# Editing a minibinder against ethanolamine utilization cobalamin adenosyltransferase

We begin on the surface our binder covers: a helical patch where hydrophobic side chains lie among polar ones, with a loop alongside. It belongs to ethanolamine utilization cobalamin adenosyltransferase from Bacillota.

Target: MKFITEIDLRDLYRKEPFTDYELEPGTRLTPGARQFLSDKGINMFDDGPYTKRNTANKKQTAEKKQTVEKKQAVEKKETVEKVQTIKENQTPAQPKKKNNWKKKKLYSKMKSTEALFLITEEELLNKDILWAQNVISLGKQFTKIKNAIQGKGSVENLCIKECTAINFSNYSLDLDDCFEITEFHMQLKKGRDIIILHRLRCALREIEPFILEAYEDSEDEDALCSDTIGKINQIINALSQMICSIFGGTKCQRKI

Starting binder: KILKRILFITLDNITDVQNLLIKVEQQQSTETSKKEIKKLKKILKILIKLAYKLQKEIKKEKKK

Modelled complex:
């Protein structure tokens, strides 16, 4: 009888971020291992030969949820009351000042992120030349996005290779990380590389609020705003593919 | 240094070949595209070997 511990699952998840866990016959999960799967929202009983047992569990959870569909229309949205009887009879030029500083803030944030790309590229050049090559390519794409916001050129979609989690239908979307980056990853041989790439992902995710703020008063630029966010998400998801390749397994490994 | 410049050019070429390979695999599923994929993979392999060689040579120069 073999026990699968929390540590075993963390090692496996590190190698192959999974959404379903298949328990091998003749093995059991420790309480810590069950906790790990629950915390990650992973299906703990996804084994093909044992699907019948899972059906019994569905019967328990299938308590009449369709009978209790809330009347969402019951608490109707009250009409928005404009209590501002302040009838401003003119529009000052102040809105132009607001847009100017918001776009300056966005541009500065993007320049800071560019610098982070450069230092990450330098850090990788002597460790993993192929990873450095990938990050250099992503950094060039990011610079094109920055220039396009200033009206200088256009940006093509990033060339991606599909994997189990990221495909042509979702690679422009805001996708959650497959796993949390923690101090546990500091202990791994490739842990520094994972953390460095995650630093880039975090910096890139910070840009979306700045974009939304800079374009909030520009209805005619909604398409540009959405397109820019989508292109940044493509870079984020490419970084996610790189991180997942370190935890490669049969389910999520990308071949180059 | 000239070795570093050649290295960055090589990395750019790797990116270009990888992107082209992705586009060919995505759009075509004919026997012609299989031939093109083989050629591109061969070129990519050569470029990657060159990048590793350049990295080693750059490290050797740092030791001097």
């Amino acid at each position: 009888m073999k026990f699968i511990t929390e540590i075993d699952l963390r090692d496996l998840y590190r190698k192959e971020p999974f959404t379903d866990y298949e328990l091998e016959p003749g093995t059991r999960l420790t309480p810590g291992a069950r906790q790990f799967l629950s915390d990650k929202g992973i299906n703990m009983f996804d084994d093909g030969p044992y699907t019948k047992r899972n059906t019994a569990n569905k019967k328990q959870t299938a308590e009449k949820k369709q009978t209790v569909e809330k009347k969402q229309a019951v608490e109707k949205k009250e009409t928005v009351e404009k209590v501002q009887t302040i009838k401003e009879n003119q529009t000052p030029a102040q809105p132009k000042k607001k847009n100017n500083w918001k776009k300056k803030k966005l541009y500065s944030k993007m320049k800071s992120t560019e610098a982070l790309f450069l230092i990450t590229e330098e850090e990788l050049l002597n460790k993993d030349i192929l990873w450095a090559q990938n990050v250099i390519s992503l950094g060039k794409q990011f610079t094109k996005i920055k220039n396009a916001i200033q009206g200088k050129g256009s940006v093509e979609n990033l060339c991606i290779k599909e994997c189990t989690a990221i495909n042509f239908s979702n690679y422009s979307l805001d996708l959650d990380d497959c796993f949390e980056i923690t101090e546990f990853h500091m202990q791994l041989k490739k842990g520094r590389d994972i953390i460095i790439l995650h630093r880039l992902r975090c910096a890139l995710r910070e840009i979306e609020p700045f974009i939304l703020e800079a374009y909030e008063d520009s209805e005619d630029e909604d398409a540009l705003c959405s397109d820019t966010i989508g292109k940044i998400n493509q870079i984020i998801n490419a970084l996610s593919q790189m991180i997942c390749s370190i935890f490669g397994g049969t389910k999520c490994q990308r071949k180059i | 240094k000239i070795l570093k410049r050649i290295l960055f050019i090589t990395l750019d070429n790797i990116t270009d070949v990888q992107n082209l390979l992705i586009k060919v695999e995505q759009q075509q599923s004919t026997e012609t595209s299989k031939k093109e994929i083989k050629k591109l993979k061969k070129i990519l392999k050569i470029l990657i070997k060159l990048a590793y060689k350049l990295q080693k040579e750059i490290k050797k120069e740092k030791k001097k």

The binder's first helix runs from target L125, I129 and I136, past Q133, to the loop around C159. Its second helix meets target L125, I129 and L130.

All structures and binding changes here are computed from predicted interfaces, not measured. Each candidate is made from the best design so far, the parent.

## 1. T15->W, Q26->W, Q55->F

We swap three polar side chains for aromatics. T15 hydrogen-bonds to target Q133 and touches S137, Q26 rests against target F168, and Q55 hydrogen-bonds to the target backbone at L125.

Predicted affinity is far lower, and the parent stays. No reliable pose emerges; lost hydrogen bonds and added bulk are both plausible causes.

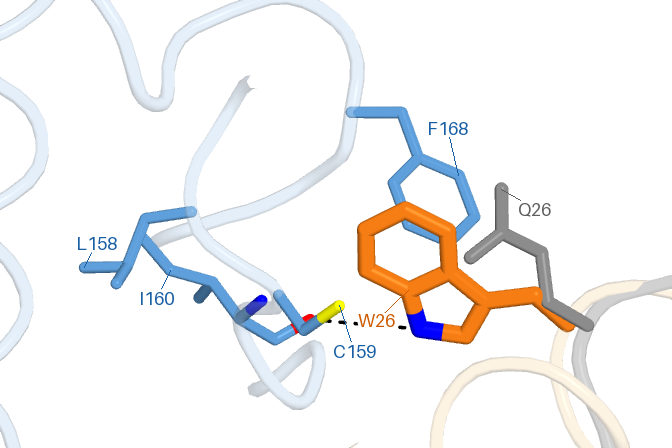
Q26->W near target C159, I160 and F168, with the old side chain gray, the new one orange and target residues blue. Only one of the repeated predictions is pictured each time, with dashes for its possible hydrogen bonds; some don't hold up in repeat predictions, and the text doesn't count them.

## 2. I6->D, N13->D, L20->N

These edits add negative charge and remove hydrophobic surface on the first helix. None of the old residues steadily touches the target.

The candidate ranks better and becomes the parent. The binder shifts: D13 meets target F3 and Y50, N20 grazes target M1, and D6 remains free. Binder V17 reaches target F3, while binder D16 contacts target M1 and forms a salt bridge with R28. This wider footprint probably explains the gain.

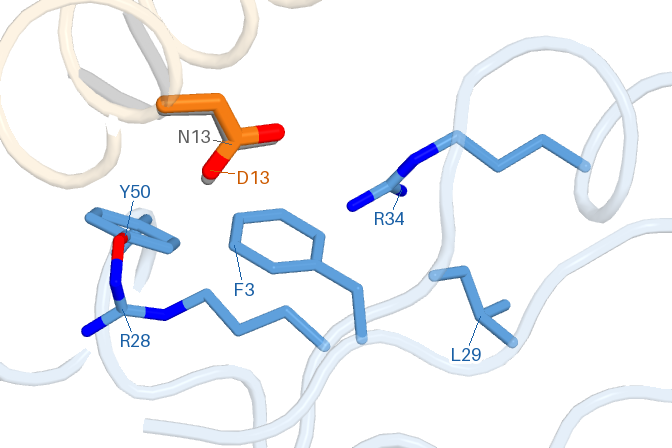
N13->D near target F3, R28 and Y50, with the old binder laid onto the new pose.

## 3. L11->K, Q18->K

Lysines replace L11, which lies against target I129 and Q133, and Q18, which hydrogen-bonds to that same glutamine.

The pair is predicted to be strongly deleterious, so we keep the parent. The binder's placement becomes uncertain, perhaps because burying a charge beside target I129 is costly.

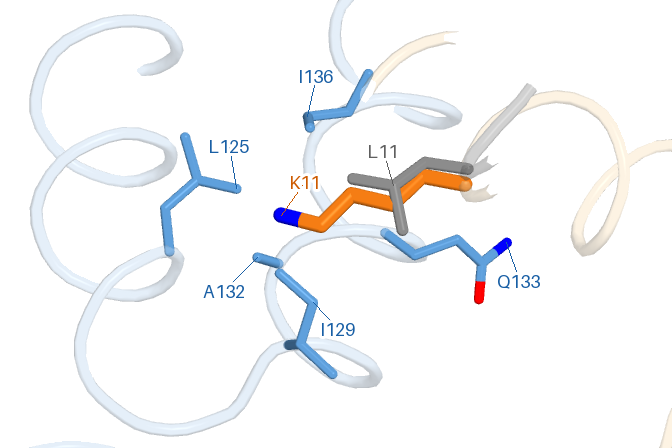
L11->K laid onto the parent's pose, near target L125, I129, Q133 and I136.

## 4. D12->N, I48->L

D12 forms a salt bridge with target K140, and I48, on the second helix, leans on target L130. Both replacements preserve size.

This candidate ranks far worse and is dropped. Without a dependable pose, we can only suspect the missing charge, the altered branching, or both.

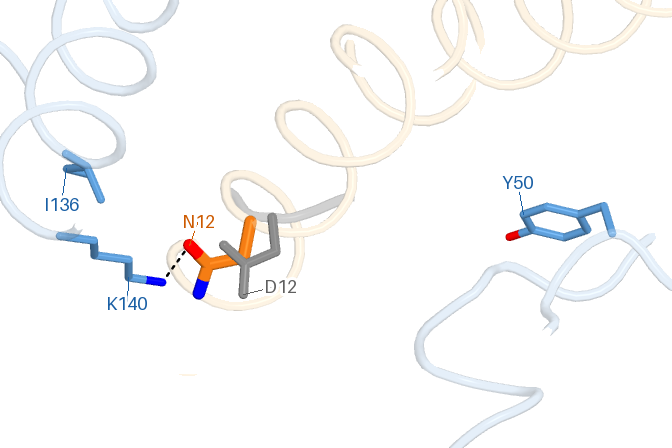
D12->N beside target Y50, I136 and K140.

## 5. L50->H

On the second helix, L50 sits against target P31. We give it a more polar, ring-shaped side chain.

The edit is predicted to boost binding and carries forward. H50 keeps the proline contact. Elsewhere, target R34 gains a salt bridge with binder D6 and a hydrogen bond with binder T10, while binder D16 settles against target R28. The benefit may therefore be indirect.

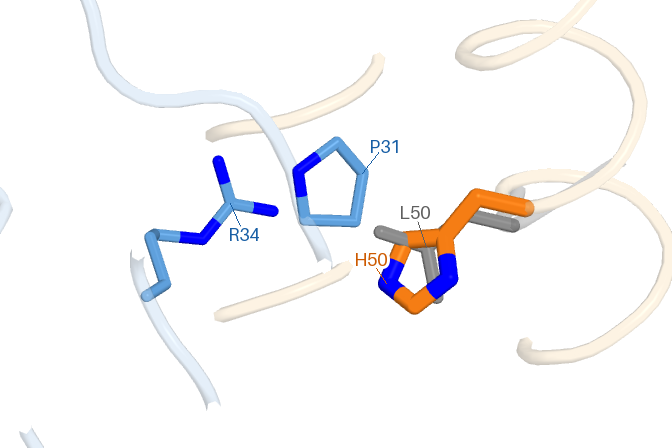
L50->H beside target P31 and R34.

## 6. I2->E, L11->F, I14->M

Back on the first helix, I2 has no steady partner, L11 contacts target I129 and Q133, and I14 also meets Q133.

Predicted affinity is higher, giving us a new parent. F11 keeps leucine's partners and adds target L125 and I136; M14 stays on Q133, and E2 is unengaged. The larger ring plausibly fills the hydrophobic patch better, though we cannot separate the edits. The gain comes despite binder D6, T10 and D13 losing their bonds to target R34.

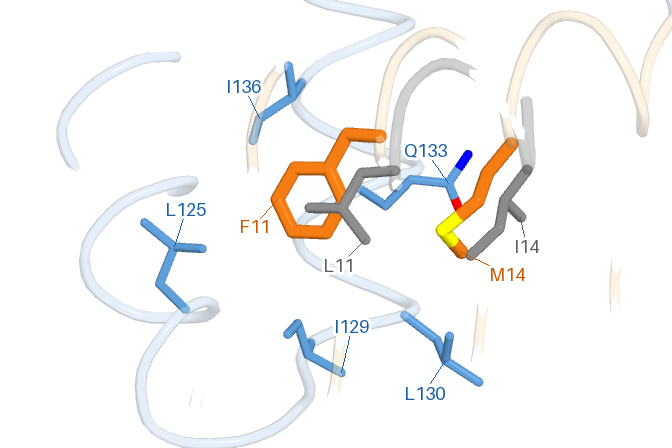
L11->F and I14->M near target L125, I129, Q133 and I136.

## 7. M14->H, E25->L, Y52->N

M14 lies against target Q133, E25 brushes target K161, and Y52 covers target I129 and L130.

Together these edits are predicted to diminish binding sharply, and none is kept. No convincing pose appears. One likely cost is that small, polar asparagine cannot cover hydrophobic side chains as tyrosine does.

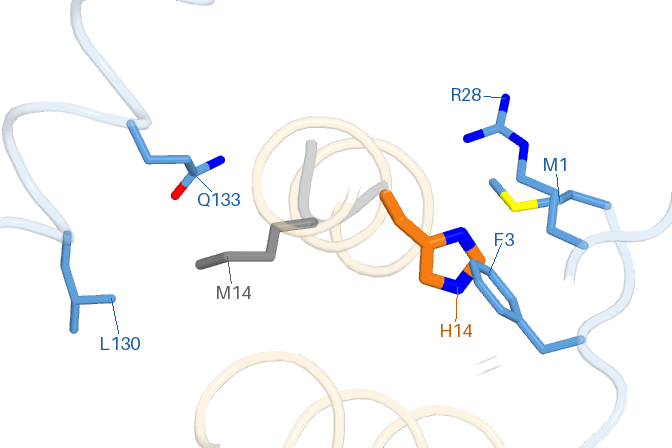
M14->H laid onto the parent's pose, near target F3, L130 and Q133.

## 8. K59->I

Late in the second helix, K59 only skims target N126. We make it hydrophobic.

The edit is predicted to be neutral, and the parent stands. I59 finds no lasting partner, suggesting that the lysine's contact contributes little.

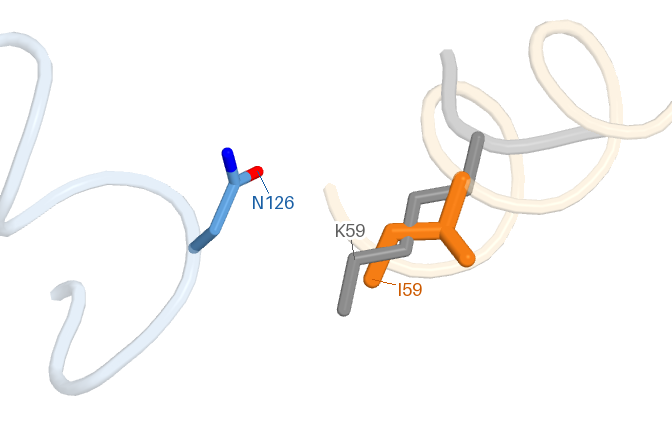
K59->I near target N126.

## 9. L7->I, F11->Y, I48->V

L7 lightly touches target L125 and I129. F11 spans target L125, I129, Q133 and I136, and binder I48 meets target L130.

The result ranks far worse, so we discard it. I7 has no steady contact, Y11 trades target L125 for A132, and V48 leaves target L130, just grazing I129. The added hydroxyl may suit the patch poorly, and valine may be too short.

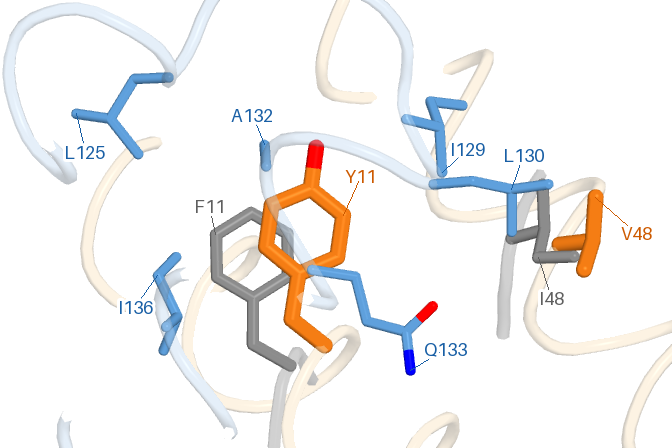
F11->Y and I48->V near target L125, I129, L130 and A132.

## 10. F8->L, Q18->L, Q26->R

Along the first helix, F8 covers target L125 and I136, and Q18 hydrogen-bonds to target Q133. Binder Q26 touches target F168 and hydrogen-bonds to the backbone of I160.

Predicted affinity is much lower, and the parent remains. The pose is unresolved, but leucine offers less surface than phenylalanine and lacks glutamine's hydrogen-bonding amide, and either could matter.

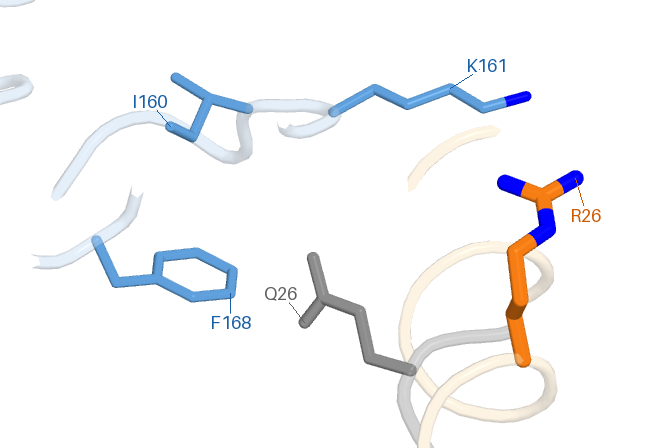
Q26->R laid onto the parent's pose, near target I160, K161 and F168.

## 11. K59->N

We return to K59 and its glancing contact with target N126, now trying asparagine.

The ranking is essentially unchanged, and we retain the parent. N59 still brushes N126. Binder D16 loses its salt bridge to target R28, and binder I22 its contact with target K161, apparently at little cost.

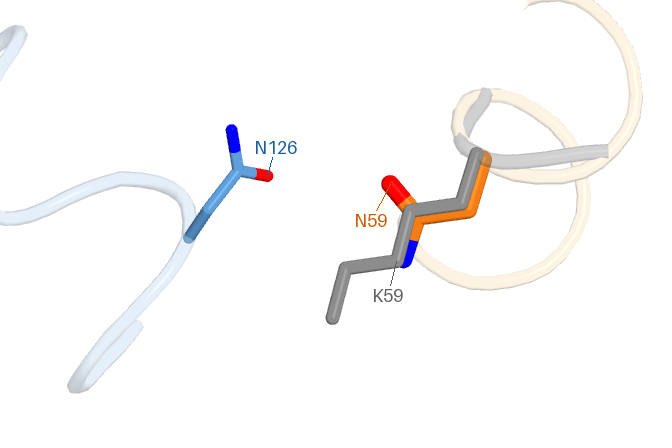
K59->N near target N126.

## 12. L7->V, Q18->N, H50->I

L7 sits at the edge of target L125 and I129, Q18 hydrogen-bonds to target Q133, and H50 rests on target P31.

This combination is predicted to be highly deleterious and goes no further. The pose moves, V7 and I50 lack steady contacts, and N18 scarcely reaches Q133, perhaps because its amide sits on a shorter stalk. Binder K59 closes on target N126, but binder D13 and D16 lose their salt bridges to target R28, and binder L47 leaves P31.

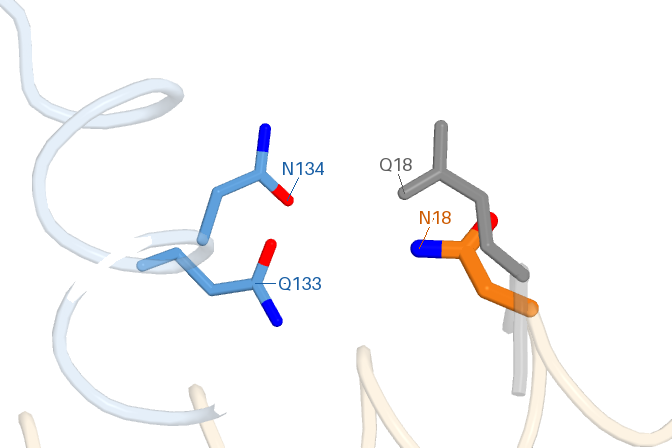
Q18->N beside target Q133 and N134.

## 13. F11->N, D16->H, L47->I

F11 occupies the hydrophobic patch beside target Q133. D16 touches target M1 and pairs with R28, while binder L47 contacts target P31.

We keep the parent, since this candidate ranks far worse. It has no trustworthy pose. Losing the ring at position 11 is a reasonable suspect, although the other edits may contribute.

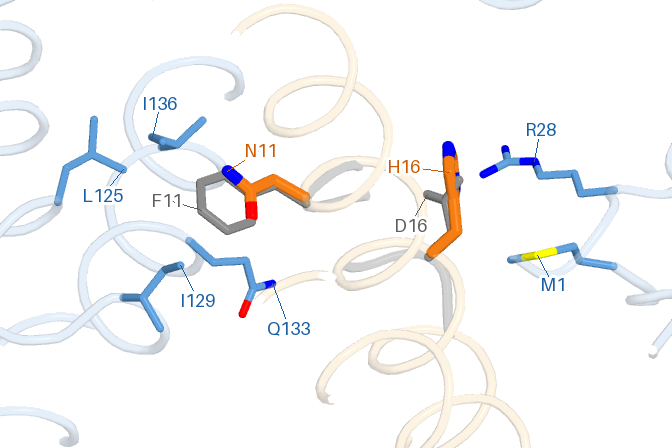
F11->N and D16->H laid onto the parent's pose, near target M1, R28, I129 and I136.

## 14. E36->M

Methionine replaces E36, a second-helix residue with no steady target contact.

Predicted affinity is about the same, and the edit is left behind. M36 finds no partner either, which probably explains the indifference.

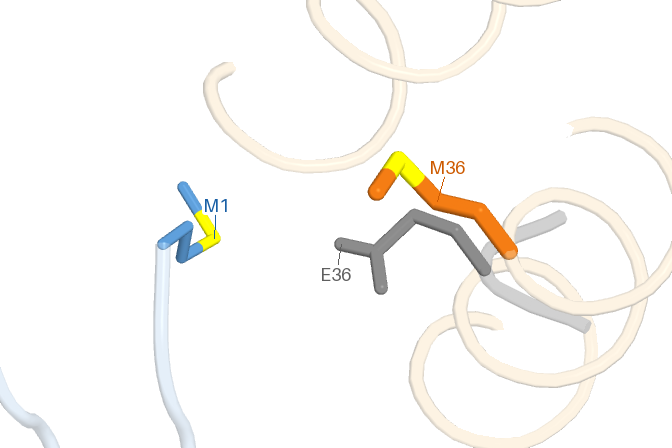
E36->M shown with target M1.

## 15. K1->S, Q55->H

K1, at the binder's tip, has no stable partner. Q55 hydrogen-bonds to the backbone of target L125 and lies against I129.

The pair is predicted to be beneficial, and both edits stay. S1 remains free, and H55 keeps I129 but loses the hydrogen bond. Binder D16's salt bridge to target R28 also goes, as does binder I22's contact with target K161. These contacts do not explain the gain.

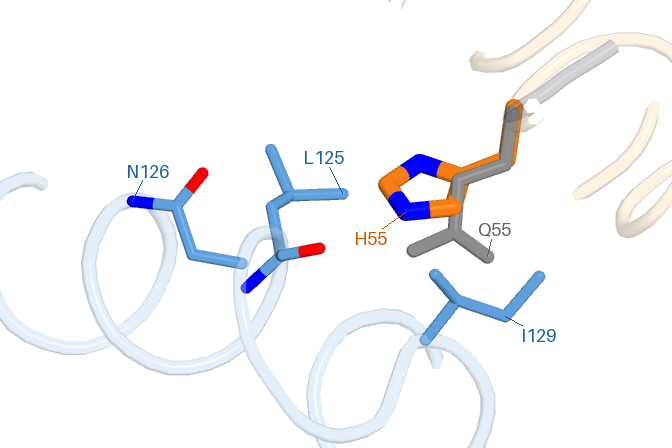
Q55->H near target L125, N126 and I129.

## What this target wants

Candidate 15 is our best design, ranking far better than the start, with a confidently predicted interface. It combines the edits of candidates 2, 5, 6 and 15.

Final binder: SELKRDLFITFDDMTDVQNNLIKVEQQQSTETSKKEIKKLKKILKILIKHAYKLHKEIKKEKKK

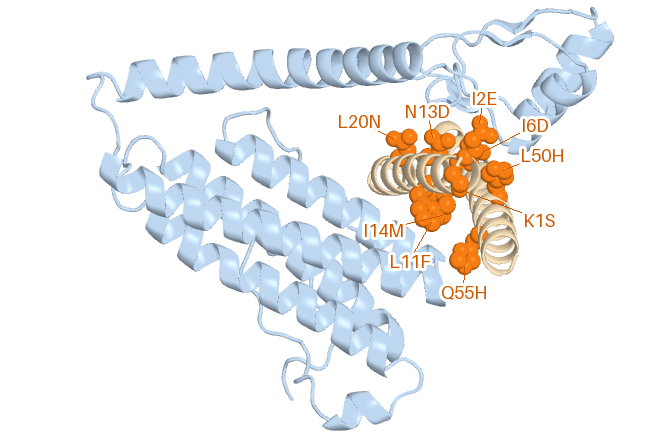
The final complex, with the target pale blue, the binder pale orange and side chains that differ from the start as orange spheres.

Most edits come in groups, so our lessons about single positions are inferences. The predictions favor hydrophobic cover for target L125, I129, L130 and I136, supplied by binder F8, F11, I48 and Y52. Beside these, they favor well-matched polar partners: binder T15 and Q18 for target Q133, and an acid at binder position 12 for target K140.

On the flanks, binder N19, I22 and Q26 follow the target loop from C159 to F168, binder D13 meets target F3 and R28, and binder L47 and H50 cover target P31. Histidine over leucine at position 50 is the only predicted gain traced to a single edit, while positions 36 and 59 tolerate the replacements tried.

The predictions favor avoiding charged or polar groups at binder position 11, smaller side chains over the hydrophobic patch, and edits that remove or shorten the polar partners of target Q133 and K140.